Tuning a nanobody against a small Streptomyces protein

The target is an uncharacterized 17.2 kDa protein from the melC2-rnhH intergenic region of Streptomyces lincolnensis. The site lies mostly on its beta strands, where small, uncharged side chains sit among charged ones, many of them acidic.

Target sequence: MSKVEESIEVGVPVHTAYNQWTQFETFPQFMSGVERIEQRTDTLTHWVTSVNGVHKEFDAEITEQIPDERVAWTTVGGEAEQAGVVTFHRLDDDHTKVMLQMDFHPDSVTEKVGDKLGFVKRQTKGDLERFKKFIEERGQETGGWRGAVI

Starting nanobody, numbered sequentially along the chain: EVQVVESGGGLVQPGGSLRLSCAASGFPFSDRILYMGWYRQAPGNQHERVAIIFRSGRTYYPDSVKGRFTISRDNAKNTGYLQMNSLKSEDTAVYYCAALYFGEWLNHYWGQGTQVTVSS

Predicted complex (target, then binder):
């Protein structure tokens, strides 16, 4: 099992940071490895990624979503096997800590390269930094979904 | 000592049925088991996820088992089940239970596996 945990503080209210994360189809604007996301239902998304020249497509299902607190997901089909959670922590009225944790299913064929984990960790940190720039420069989210998935 | 433990494997003839159980124990907050799933691996093959059930009750199956396998979950007992019907020789494999748990960290927990053999 390979794990990534990264966090960042963003200068927007918790509802702004959370709402923007519910806008999955906007992720290509700040996530460098994401080409496209299609929202198929309230809980099912289809992802097209290209990371380090490797193209993958997969479906992800929301496992838990609680407004202003967290969004959790896992893959349910396709070329990737992973689970993740993003949590939102109010620091004050205008600042939020965003924490992203991911757990990757081990490749049953040999997993010989710790560099793959290091690359994903650096890319994840970079994606969070791009998210910070994106939402702070806008000052407000592009939209929001306030429903719960329990 | 957080763990998941499988049971219910065995020998069965083609067309038969088996029910596997996956008991989860030692989790501080059992309502944070976000999903339970079943994987299988035959000799020489990559592992294959054959069922997921989320805490909500929503399920997913690959085409290879859809309509024949049913996953269920008893949250009060922290136990998942895989009902396998219309078994075929290609279902022969070691079956592993997995649980995704979110405490302070997001973790998968894996069982030791239980052998299912469809005779012939």
């Amino acid at each position: 099992m390979s794990k990534v945990e990264e966090s960042i503080e963003v200068g927007v209210p918790v509802h702004t940071a959370y709402n923007q994360w519910t806008q999955f189809e906007t992720f290509p604007q700040f996530m460098s490895g994401v080409e496209r996301i299609e929202q198929r239902t309230d809980t099912l998304t289809h992802w097209v990624t290209s990371v380090n020249g490797v193209h993958k497509e997969f479906d992800a299902e929301i496992t838990e979503q609680i407004p202003d607190e967290r969004v959790a997901w896992t893959t349910v089909g396709g070329e990737a096997e992973q689970a993740g959670v993003v949590t939102f922590h109010r620091l004050d009225d205008d600042h939020t800590k965003v924490m992203l944790q991911m757990d990757f299913h081990p490749d049953s064929v040999t997993e010989k390269v710790g560099d793959k984990l290091g690359f994903v960790k650096r890319q994840t940190k970079g994606d969070l930094e791009r998210f910070k720039k994106f939402i702070e420069e806008r000052g407000q989210e592009t939209g929001g979904w306030r429903g719960a998935v329990i | 000592e957080v763990q998941v433990v499988e049971s219910g494997g065995g020998l069965v003839q083609p067309g038969g049925s088996l029910r596997l159980s996956c008991a989860a124990s030692g989790f501080p907050f059992s309502d944070r088991i976000l999903y339970m799933g079943w994987y299988r691996q035959a000799p020489g093959n990559q592992h294959e996820r054959v069922a997921i059930i989320f805490r909500s009750g929503r399920t997913y199956y690959p085409d290879s088992v859809k309509g024949r396998f049913t996953i269920s979950r008893d949250n009060a007992k922290n136990t998942g089940y895989l009902q396998m019907n219309s078994l075929k020789s290609e279902d022969t494999a070691v079956y592993y239970c997995a649980a995704l748990y979110f405490g302070e960290w997001l973790n998968h927990y894996w069982g030791q596996g239980t052998q299912v053999t469809v005779s012939s």

At the start, the binder's CDR2 loop meets target E61 and E64, its CDR3 loop covers target A83 to V85 and reaches Q101 and D103, and its framework touches target E81 and H105. Every structure and outcome here is computed, not measured. Each round mutates the best design so far, called the parent.

In round 1, the predicted effect of E104→G + H108→R is an increase in binding. Both sit in CDR3. The glutamate only grazes target Q101, whereas glycine makes a backbone hydrogen bond to it. The arginine still rests on target M1 and replaces histidine's hydrogen bonds to target D103 with a salt bridge. Backbone freedom or charge pairing could explain the gain, and both mutations carry forward.

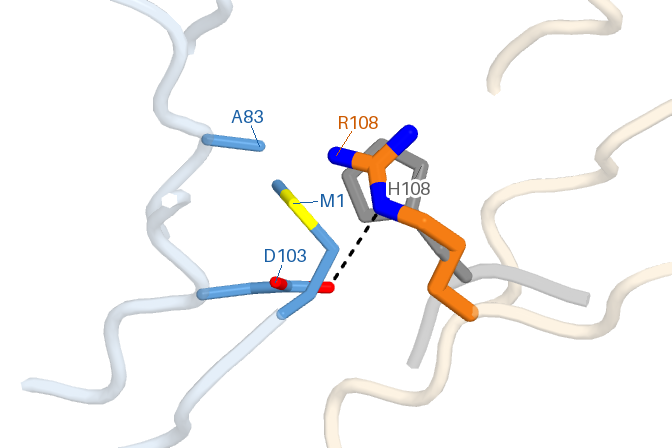
H108→R near target M1, A83 and D103, with the old side chain gray, the new one orange and target residues blue. Only one of the repeated predictions is pictured each time, with dashes for its possible hydrogen bonds; the text goes by what most predictions agree on, which may be fewer bonds.

In round 2, with F102→Q, the binder is predicted to bind far less strongly. This CDR3 phenylalanine lies against target R70, V85 and T87, and glutamine leaves the complex without a reliable placement. The patch probably needs a broad, nonpolar ring. The parent stays.

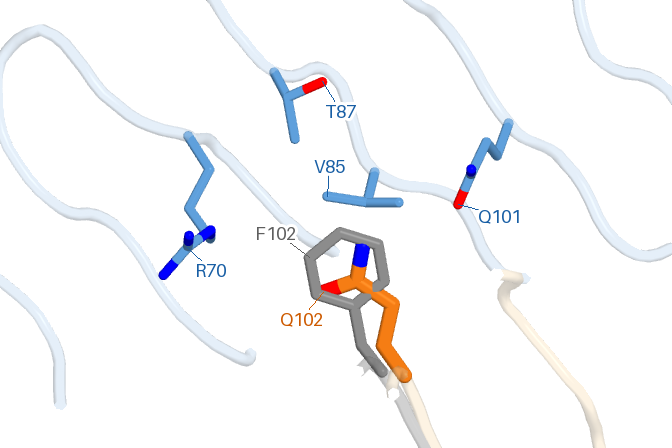
F102→Q near target R70, V85, T87 and Q101.

Introducing T59→S + F102→Y + N107→T in round 3 leaves predicted affinity about the same. Tyrosine keeps a ring against target R70 and V85, while CDR3 threonine gives up the hydrogen bond to target K3. Binder position 59, in CDR2, makes no lasting contact either way. None of these is kept.

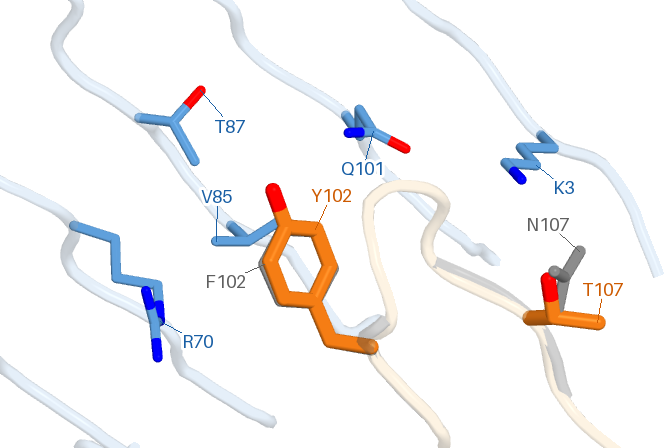
F102→Y + N107→T near target K3, R70, V85 and T87.

Swapping in W105→V in round 4 gives a stronger predicted binder, and a new parent. The CDR3 tryptophan leans on target E5, while valine only brushes target K3 and Q101. Framework H47 gains hydrogen bonds to target E81 and H105, but the local contacts don't explain the improvement.

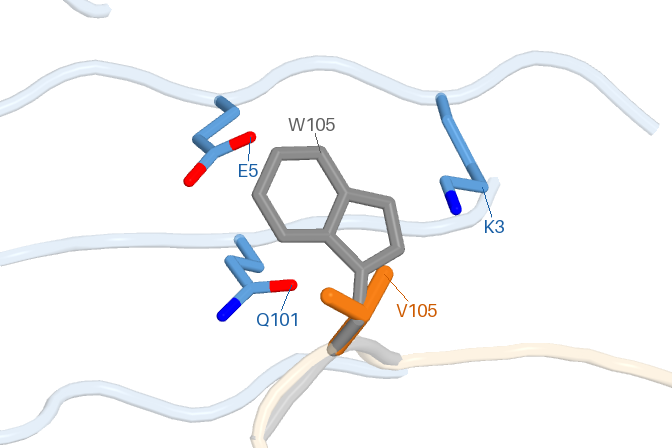
W105→V near target K3, E5 and Q101.

For F102→Y + G104→D + R108→H in round 5, the computed change is a large drop in binding. Tyrosine still covers target R70 and V85, but aspartate loses the backbone bond to target Q101, and histidine trades the salt bridge to target D103 for a hydrogen bond. Since round 3 tolerates tyrosine, the other two mutations are the likelier cause.

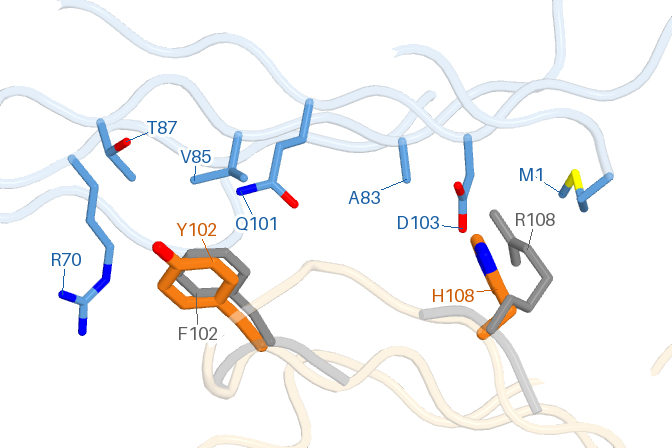
F102→Y + R108→H near target M1, R70, V85 and D103.

Given G104→N + V105→H in round 6, the binder is expected to bind slightly less strongly. Asparagine preserves the backbone bond to target Q101, so that bond doesn't require glycine, and histidine only skims the surface. The small cost may reflect framework contacts lost at target E81 and H105.

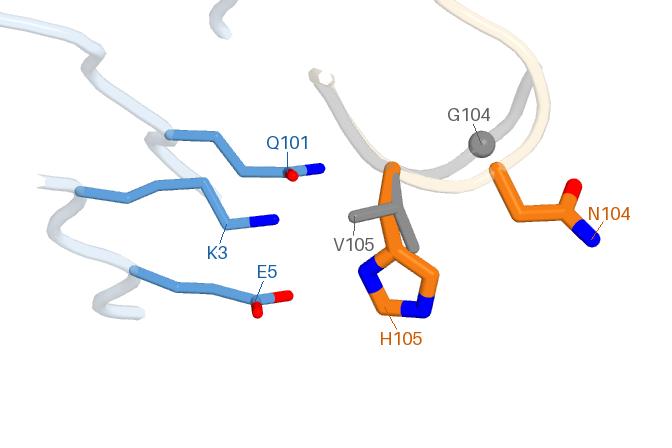
G104→N + V105→H near target K3, E5 and Q101.

Introducing L34→S + Y60→F + N107→E in round 7 lowers predicted affinity. Serine in CDR1 loses leucine's packing against target E64. Phenylalanine in CDR2 still touches target E61 and V76 but lacks the hydroxyl that bonds to that glutamate. Binder E107 gains a salt bridge to target K3, apparently too little to compensate.

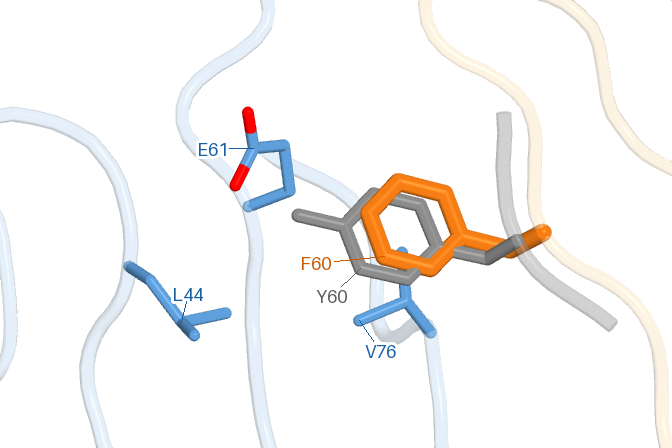
Y60→F near target L44, E61 and V76.

Swapping in F54→M in round 8 makes an about equally good binder in the model, so the parent stands. Methionine keeps this CDR2 position against target E61 and T74 while letting go of target T63 and V76, suggesting that the ring is dispensable.

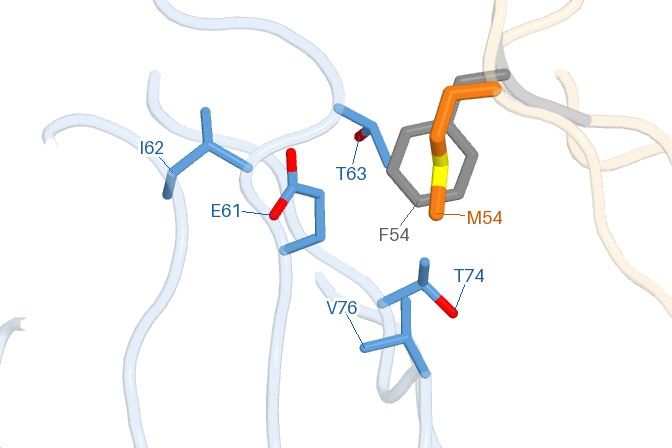
F54→M near target E61, T63, T74 and V76.

In round 9, the predicted effect of F54→L + V105→P + N107→S is a slight increase in binding. Leucine sits against target E61 and T63, proline makes only glancing contact, and serine drops the hydrogen bond to target K3. Proline might stiffen CDR3 usefully, though the contacts offer no clear reason. All three enter the parent.

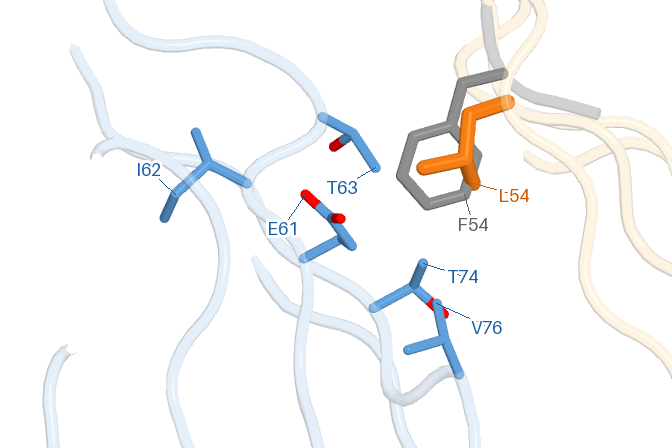
F54→L near target E61, T63, T74 and V76.

With P28→T + S30→P + P105→V in round 10, the binder is predicted to bind about as strongly. Neither CDR1 position, 28 or 30, engages the target steadily, and valine passes target K3 and Q101 as lightly as proline does. The parent is retained.

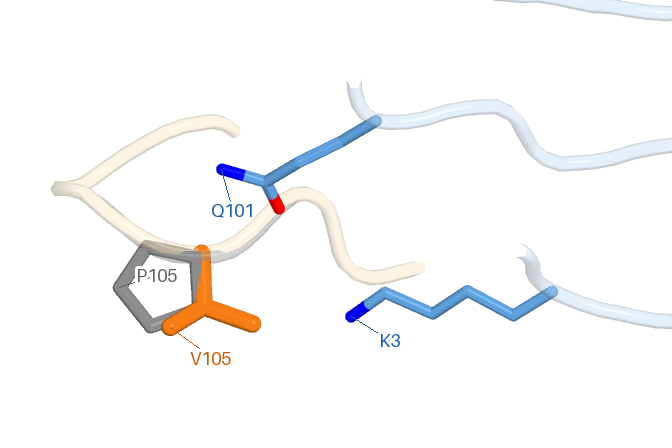
P105→V near target K3 and Q101.

Introducing T59→A + G103→E + P105→W in round 11 leaves computed affinity essentially unchanged, and the parent in place. Binder positions 59 and 103 have no regular target partner before or after. Tryptophan regains its contact with target E5, but the combination shows no net benefit.

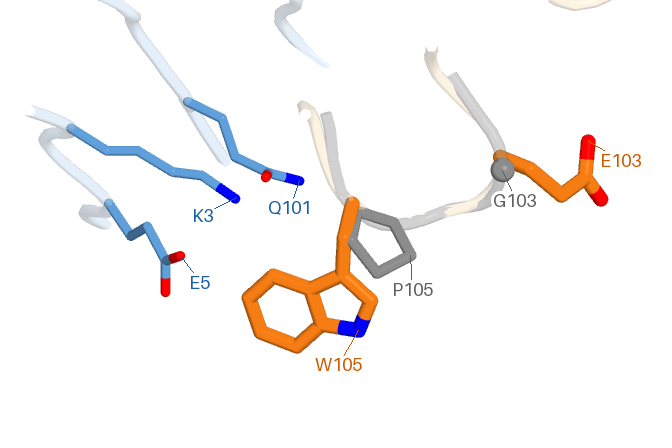
G103→E + P105→W near target K3, E5 and Q101.

Swapping in S30→P + T59→A + P105→W in round 12 yields a predicted binder on a par with the parent, which stays. The first two positions remain outside the interface, while tryptophan spreads across target K3, E5 and Q101. Covering these flexible, polar side chains may simply be worth little.

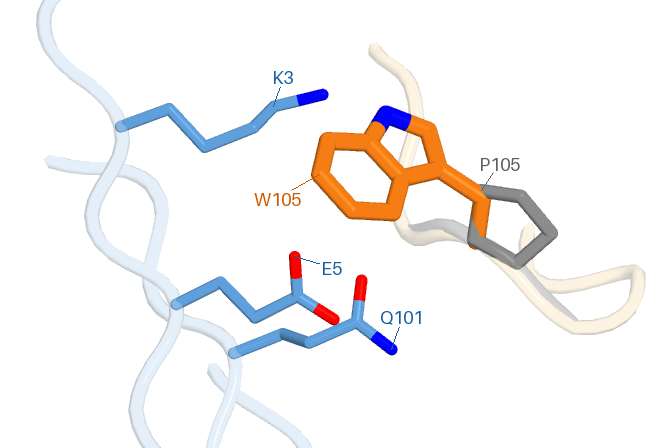
P105→W beside target K3, E5 and Q101.

For Y35→W + G104→D in round 13, the modelled change is a slight decrease in binding. The CDR1 tryptophan keeps tyrosine's contact with target T74 and adds a hydrogen bond to it. Aspartate loses the backbone bond to target Q101, as in round 5, making it the more plausible culprit.

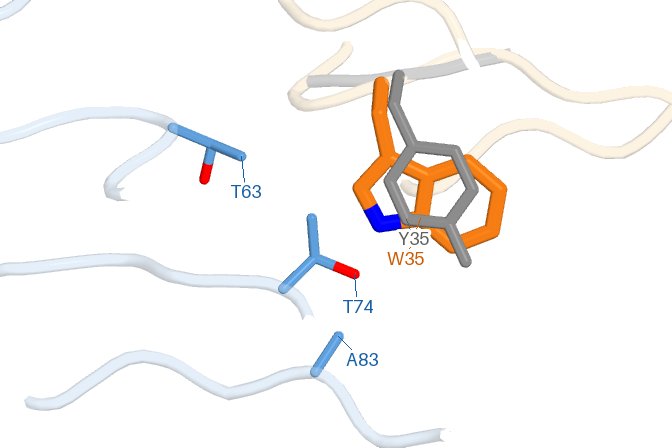
Y35→W near target T63, T74 and A83.

Given Y35→S + F102→Q + L106→D in round 14, the binder is expected to bind far less strongly. Serine leaves target T74, and glutamine bonds to target E64 but abandons V85 and T87. In CDR3, aspartate loses leucine's backbone bonds to target K3 and Q101, along with its fit over target G84 and V85. A charge probably suits that nonpolar patch poorly, though F102→Q alone could account for a large drop.

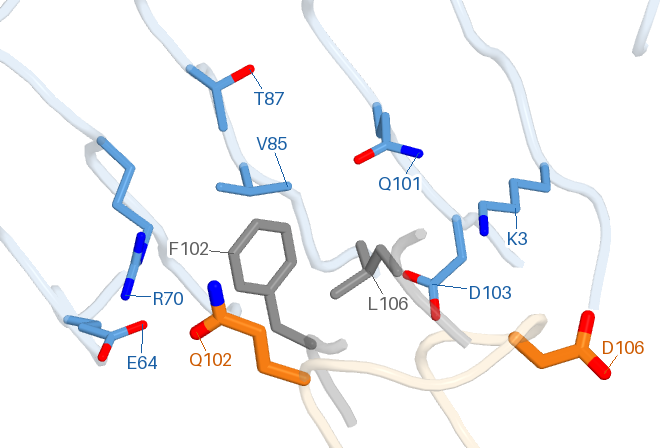
F102→Q + L106→D near target K3, E64, R70, V85 and Q101.

Introducing D31→S in round 15 leaves predicted affinity about where it is. Neither side chain at this CDR1 position holds a contact with the target, which fits the neutral result. The parent is unchanged.

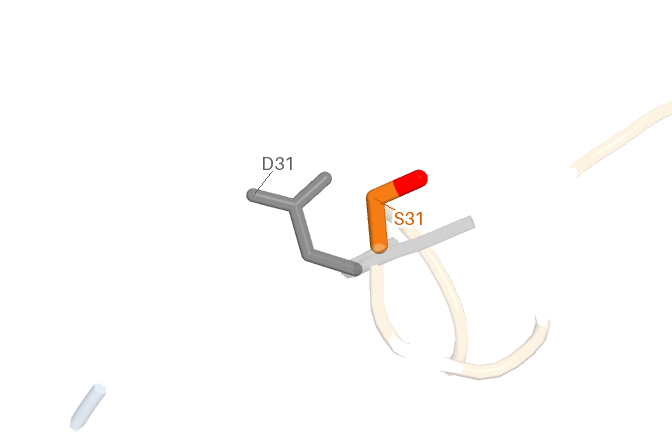
D31→S, with no target residue close enough to draw.

Swapping in L34→H + R55→V + Y60→R in round 16 produces a much weaker predicted binder, with no trustworthy bound structure. In the parent, L34 touches target E64, CDR2's R55 forms a salt bridge with it, and Y60 engages target E61 and V76. Replacing them together probably undoes the grip on this acidic stretch, but blame can't be divided.

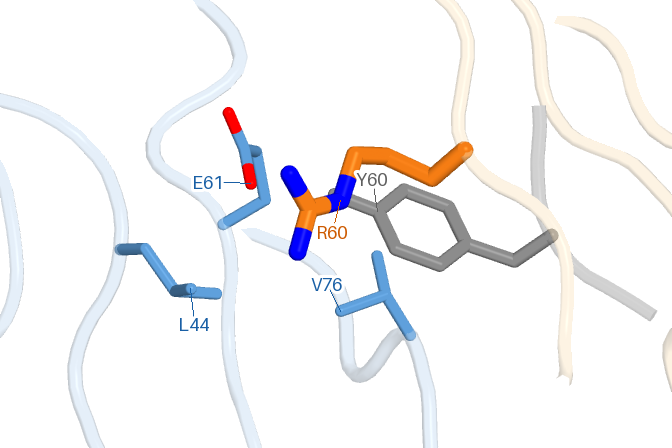
Y60→R near target L44, E61 and V76.

In round 17, the predicted effect of D31→S + Y35→A + G103→E is an increase in binding, and all three are kept. None of the new residues contacts the target steadily, and alanine gives up target T74. Meanwhile, binder R32 gains a salt bridge to target E64, and binder L34 reaches target T63. Removing the bulky tyrosine may let CDR1 resettle, although that mutation is never tested alone.

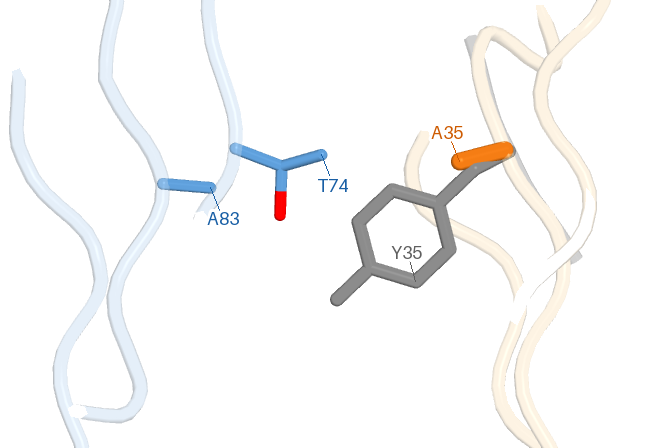
Y35→A near target T74 and A83.

The best design overall comes from round 17 and is predicted to bind far better than the start. It carries D31→S + Y35→A + F54→L + G103→E + E104→G + W105→P + N107→S + H108→R.

Final sequence: EVQVVESGGGLVQPGGSLRLSCAASGFPFSSRILAMGWYRQAPGNQHERVAIILRSGRTYYPDSVKGRFTISRDNAKNTGYLQMNSLKSEDTAVYYCAALYFEGPLSRYWGQGTQVTVSS

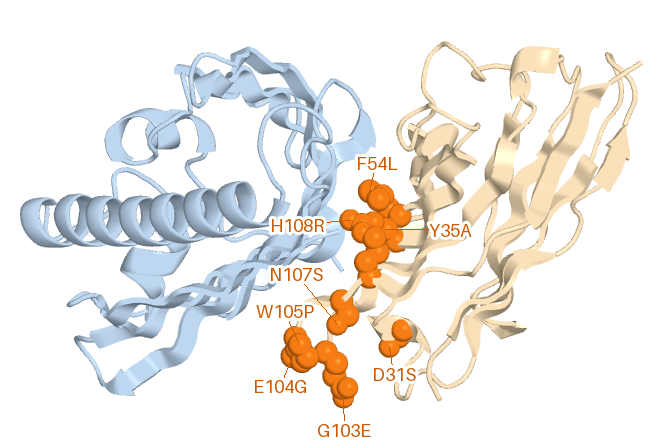
The final complex, with the target pale blue, the binder pale orange and side chains that differ from the start as orange spheres.

Against this target, the predictions favor a CDR3 with an aromatic ring at 102 over target R70 and V85, and leucine at 106 over target G84 and V85. They also favor glycine at binder 104, bonded through the backbone to target Q101, together with arginine at 108 facing target D103. Along the acidic stretch at target E61 and E64, they favor keeping the binder's nonpolar L34, positive R55 and hydrogen-bonding Y60. Much of this evidence comes from combined mutations.

Large rings appear unnecessary at binder positions 35, 54 and 105, where alanine, leucine and proline serve well. The predictions argue against glutamine at 102, aspartate at 104 or 106, and stripping away the binder side chains that meet target E61 and E64.